The target is a DUF2911 domain-containing protein, possibly just one domain of the full chain. The site is an exposed stretch of loop and the strands beside it, with a mix of hydrophobic and charged side chains.

Target sequence: MKTFRYHFTVAACALLCMAQGAFAQNLKLPAPSPTQTVKQDFALSSVEVNYSRPLVKGRKIMGDLVPYGKVWRTGANNATTITFGDDVKFGGKDVKAGKYGLLTIPGQSEWTVILTKDLDVTSPAAYKPENDVVRISVSPVDLPVDIESFMIMFDQVRSTSMNMMLLWERTGVPVEITADIDGKVMNQIDEAMKGEKKPYFAAASYYLENGKDLKQALAWADAATKENPKAFYIFYLKARIQAKAGDKKGAKATALQSIELSKEAKNDDYVALNNKLIATLD

Starting minibinder, 94 residues: STTVDSSYPISFPSSLNPEEKKKLAEEFLKDKNARAYAEKLKSEPGVKLLGILVMKTTNEETGEVTLSYIYFYEKDGELQIVSMSKESLDELAQ

Every structure and outcome here reflects a computer model's reading of the interface, and none comes from an experiment. Residues numbered above 100 below are the target's, and the rest are the binder's.

At the start, binder loop residues 11 to 15 run alongside target residues S139 to D142, while three binder strands face V141, P144, V145, M153 and their neighbours. Each round mutates the best design so far, called the reference, and is compared with it.

## Round 1: S14W and E60Q

Loop residue S14 hydrogen bonds with the P140 backbone and with D142. E60, in another loop, has no steady contact with the target.

The pair comes out ahead in the prediction and becomes the reference. W14 still bonds with P140 and D142, and now also lies against Q108, S109, V141 and T171. Binder S11 settles onto D142 and L143, while Q60 only grazes E176. The broad indole ring is the likelier contributor, but this round cannot separate the two mutations.

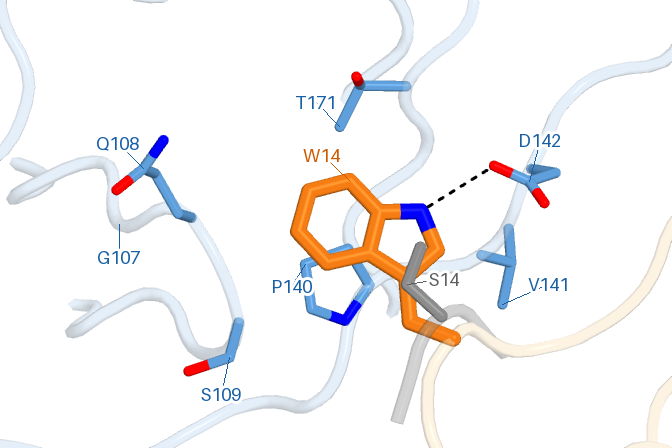
S14W near Q108, S109, P140, D142 and T171, with the old side chain gray, the new one orange and target residues blue. In every panel, a dashed line is a polar contact in that particular model; the text goes by what most predictions agree on, which may be fewer bonds.

## Round 2: S11L and W14H

The S11 hydroxyl bonds to the D142 backbone, and the residue rests against D142, L143 and P144. W14 covers the patch around P140.

This variant ranks far lower and is dropped. L11 touches V141 and P144 but cannot make serine's hydrogen bond. H14 finds bonds to Q108 and S139, yet gives up V141 and T171. The binder shifts, and F12 loses its backbone pairing with D142, so either mutation may be pulling the loop out of alignment.

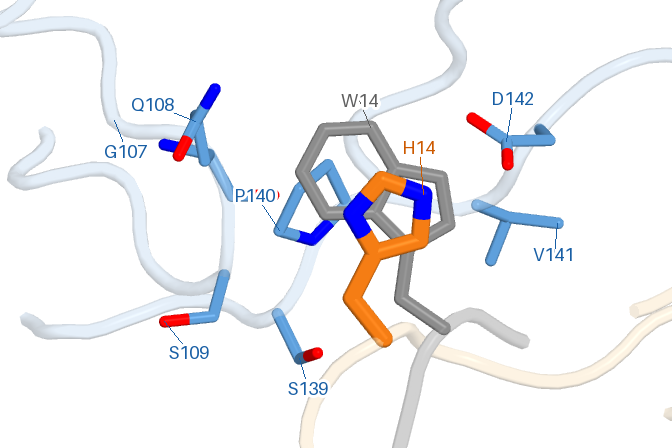
W14H beside target Q108, S109, S139, P140 and D142.

## Round 3: E61S and F72L

E61 is a loop residue without a lasting target contact. F72, on the second strand, lies against P144 and V145.

The double mutant falls far behind in the prediction, with no reliable placement on the target. Leucine may be too small to replace the aromatic ring, though an effect of E61S cannot be excluded.

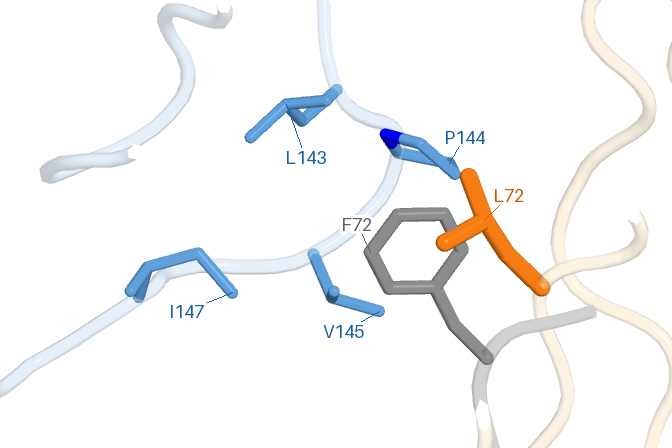
F72L with target L143, P144, V145 and I147.

## Round 4: S7D and Y69F

Neither S7, in the first loop, nor Y69, on the second strand, makes a steady contact with the target.

Together the mutations are expected to enhance affinity, and both are carried forward. D7 and F69 also stay off the target, so the contacts don't explain the gain.

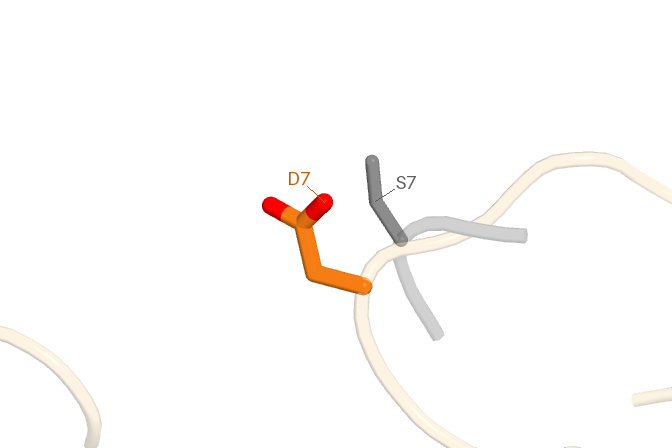
S7D, with no target residue close enough to be drawn.

## Round 5: S88D

S88 sits in the binder's third helix and has no consistent partner on the target.

The mutant ranks higher and takes over as the reference. D88 forms a salt bridge with R158, and F72 picks up I147. The carboxylate probably helps by pairing with a positive charge at the edge of the site, which a neutral serine cannot do as well.

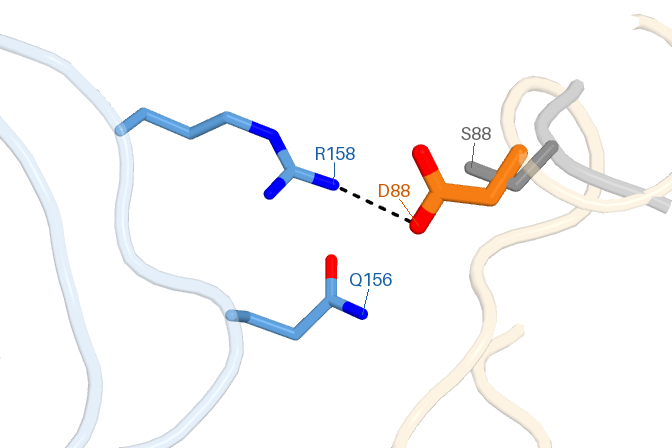
S88D near target Q156 and R158.

## Round 6: L53I

L53, on the first strand, rests on V141. Isoleucine has the same atoms but branches closer to the backbone.

The swap is expected to reduce affinity sharply, so leucine stays. I53 touches V141 and P144, and a few contacts appear elsewhere, but S11 no longer nestles against D142, L143 and P144. The altered shape may disturb how the neighbouring loop sits.

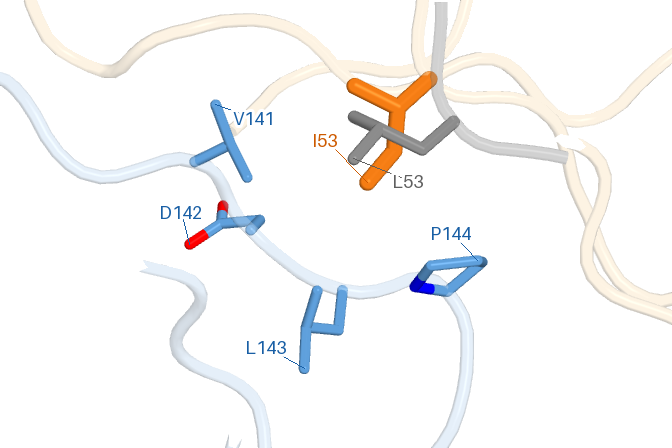
L53I facing target residues V141 to P144.

## Round 7: S11Y

Here S11, with its hydrogen bond to the D142 backbone and its contacts from D142 to P144, is mutated alone.

Tyrosine comes out far behind in the prediction. Y11 touches the same residues, but the hydrogen bond is gone, and F72 moves from V145 and I147 to L143. This suggests that the position needs a hydroxyl held close to the binder's backbone, whereas tyrosine's is at the far end of a ring.

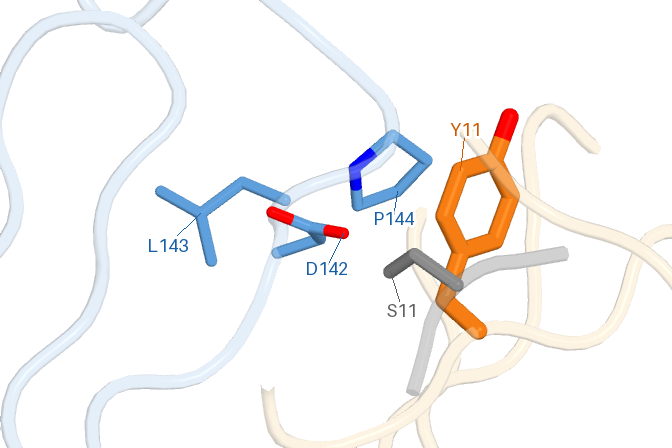
S11Y alongside target D142, L143 and P144.

## Round 8: L50V and L53K

Both leucines belong to the first strand, where L50 contacts V145 and L53 contacts V141.

The result ranks much lower, and the model cannot settle on a bound arrangement. A lysine charge against V141 would plausibly be costly, and valine may fall short of V145. Either could be responsible.

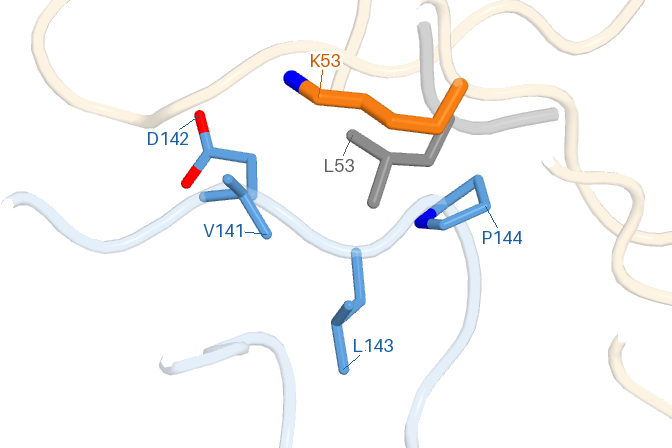
L53K laid onto the reference pose, with target residues V141 to P144.

## Round 9: W14S and S15Y

W14, which spans Q108, S109, P140 to D142 and T171, returns to serine. Its loop neighbour S15 only brushes S139.

A large reduction in affinity is predicted. S14 keeps contact only with D142, and Y15 leans on S139. Binder F12 loses its backbone pairing, and S11 loses some packing. This fits the idea that tryptophan steadies the whole loop, although tyrosine could be doing harm of its own.

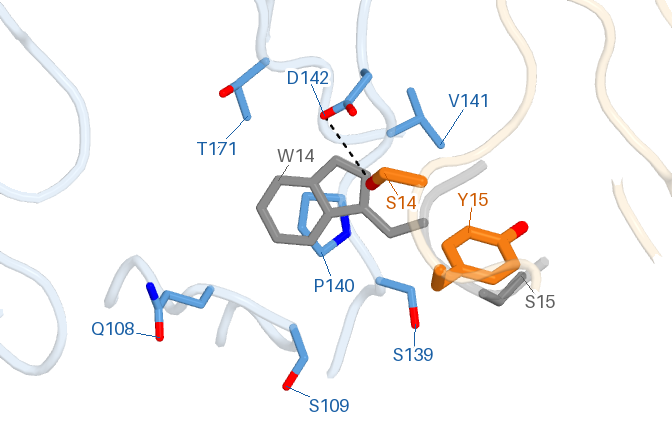
W14S and S15Y among target Q108, S109, S139 to D142 and T171.

## Round 10: L50Y and G51L

On the first strand, L50 sits against V145 and G51 lightly touches P144.

The prediction puts this pair far behind the reference and yields no trustworthy complex. Both mutations add bulk where the strand passes close to the target, so crowding is a reasonable guess.

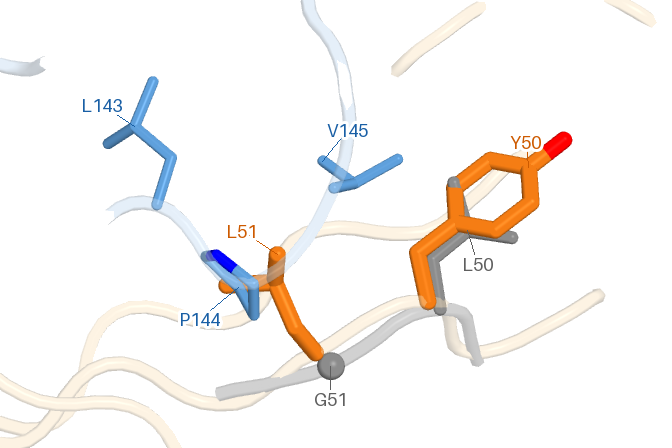
L50Y and G51L laid onto the reference pose, with target L143, P144 and V145.

## Round 11: L50E

This mutation puts an acidic side chain in place of the leucine that meets V145.

It ranks far lower. E50 still reaches V145, but S11 loses packing against D142 and L143, and M55 comes off V141. A valine side chain offers a carboxylate nothing to compensate for lost water, which probably makes this a poor contact.

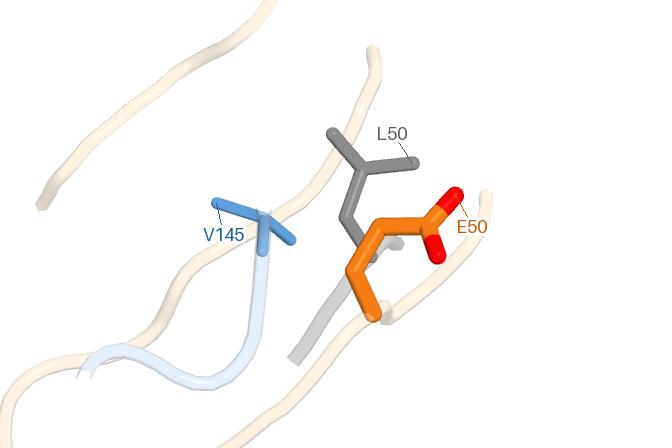
L50E next to target V145.

## Round 12: M55V

M55, further along the first strand, touches both V141 and P174 in the reference.

Valine is expected to reduce affinity greatly, and no dependable binding pose emerges. A short, branched side chain presumably cannot span the gap that flexible methionine fills.

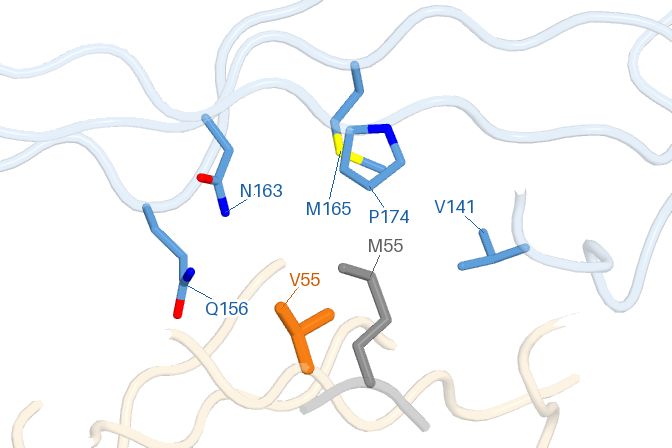
M55V with target V141, Q156, N163, M165 and P174.

## Round 13: S11N and M84H

S11 supplies the loop's hydroxyl bond to the D142 backbone. M84, on the third strand, just skims Q156.

This combination lands far behind in the prediction. H84 is as marginal a contact as methionine was, while N11 retains only P144. Binder M55, F72 and I81 each lose a hydrophobic partner as well. Asparagine is polar, but its geometry seems unsuited to serine's bond. M84H may also contribute.

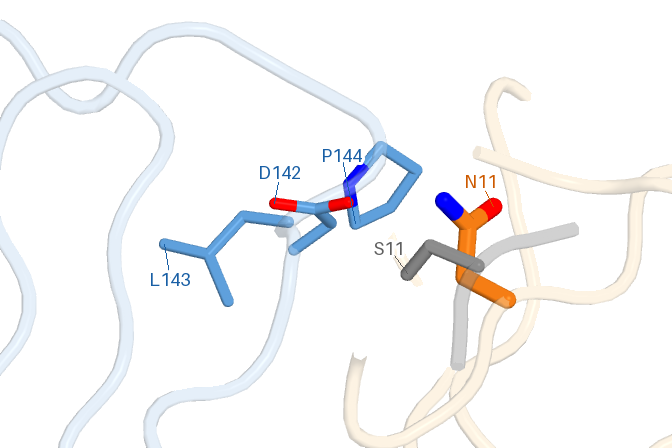
S11N beside target D142, L143 and P144.

## Round 14: S11A and S85V

Alanine removes the hydroxyl that links S11 to D142. S85, on the third strand, has only glancing contact with Q156 and R158.

The variant ranks much lower than the reference. V85 rests against Q156, A11 touches only P144, and F72 trades I147 for L143. Small size alone appears insufficient at position 11, though S85V is not tested separately.

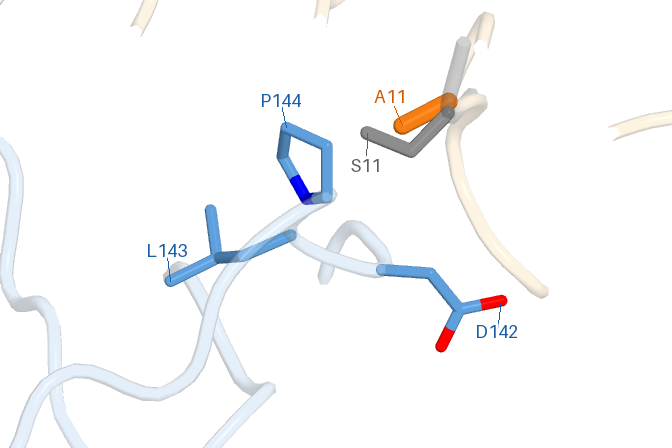
S11A near target D142, L143 and P144.

## Round 15: P9I and W14P

In the first loop, P9 lies on P144. W14 combines broad packing with a backbone hydrogen bond to P140.

Predicted affinity drops steeply. I9 hardly reaches P144. P14 still touches P140 to D142, but loses the hydrogen bonds and the contacts with Q108, S109 and T171. Proline has neither a backbone NH nor a large aromatic surface, which likely accounts for part of the loss.

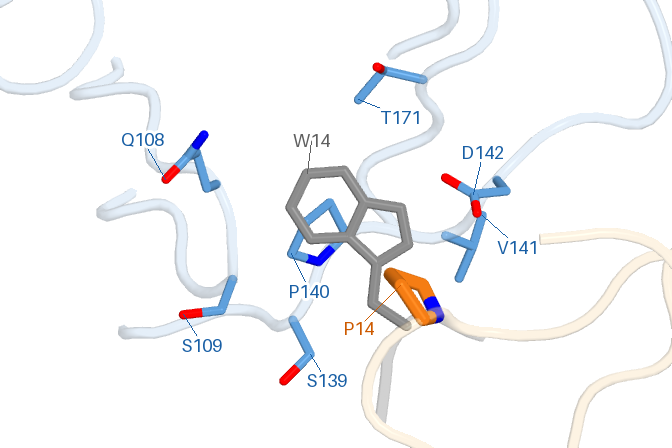
W14P among target Q108, S109, S139 to D142 and T171.

## The final design and what the target favors

The best design is the one from round 5, carrying S7D, S14W, E60Q, Y69F and S88D. It ranks far higher than the start, and its interface is predicted with confidence.

Final sequence: STTVDSDYPISFPWSLNPEEKKKLAEEFLKDKNARAYAEKLKSEPGVKLLGILVMKTTNQETGEVTLSFIYFYEKDGELQIVSMSKEDLDELAQ

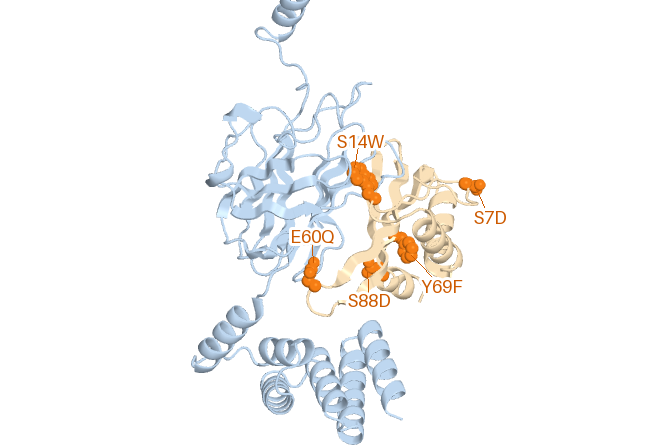
The whole final complex, with the target pale blue, the binder pale orange and the side chains that differ from the start as orange spheres.

The predictions favor a binder loop that pairs backbone to backbone with target P140 and D142. Within it, they prefer serine at 11, bonding to the D142 backbone, and tryptophan at 14, reaching across to Q108, S109 and T171.

On the strands, they favor hydrophobic side chains of a particular shape: L50 on V145, L53 on V141, M55 between V141 and P174, and F72 over P144, V145 and I147. I81 on M153 and the S83 hydrogen bonds to D155 and Q156 complete this face, though neither position is mutated. At the rim, an acidic residue at 88 suits R158. Q60 bonds to E176 in the final model, but its own contribution is unknown.

The changes to avoid, as modelled, are losing the serine at 11 or the indole at 14, putting charge against V141 or V145, and placing beta-branched residues at 53 or 55. Added bulk at 50 and 51 and a smaller residue at 72 also look unfavorable, though that evidence, like the evidence on position 14 and on charge at 53, comes only from paired mutations.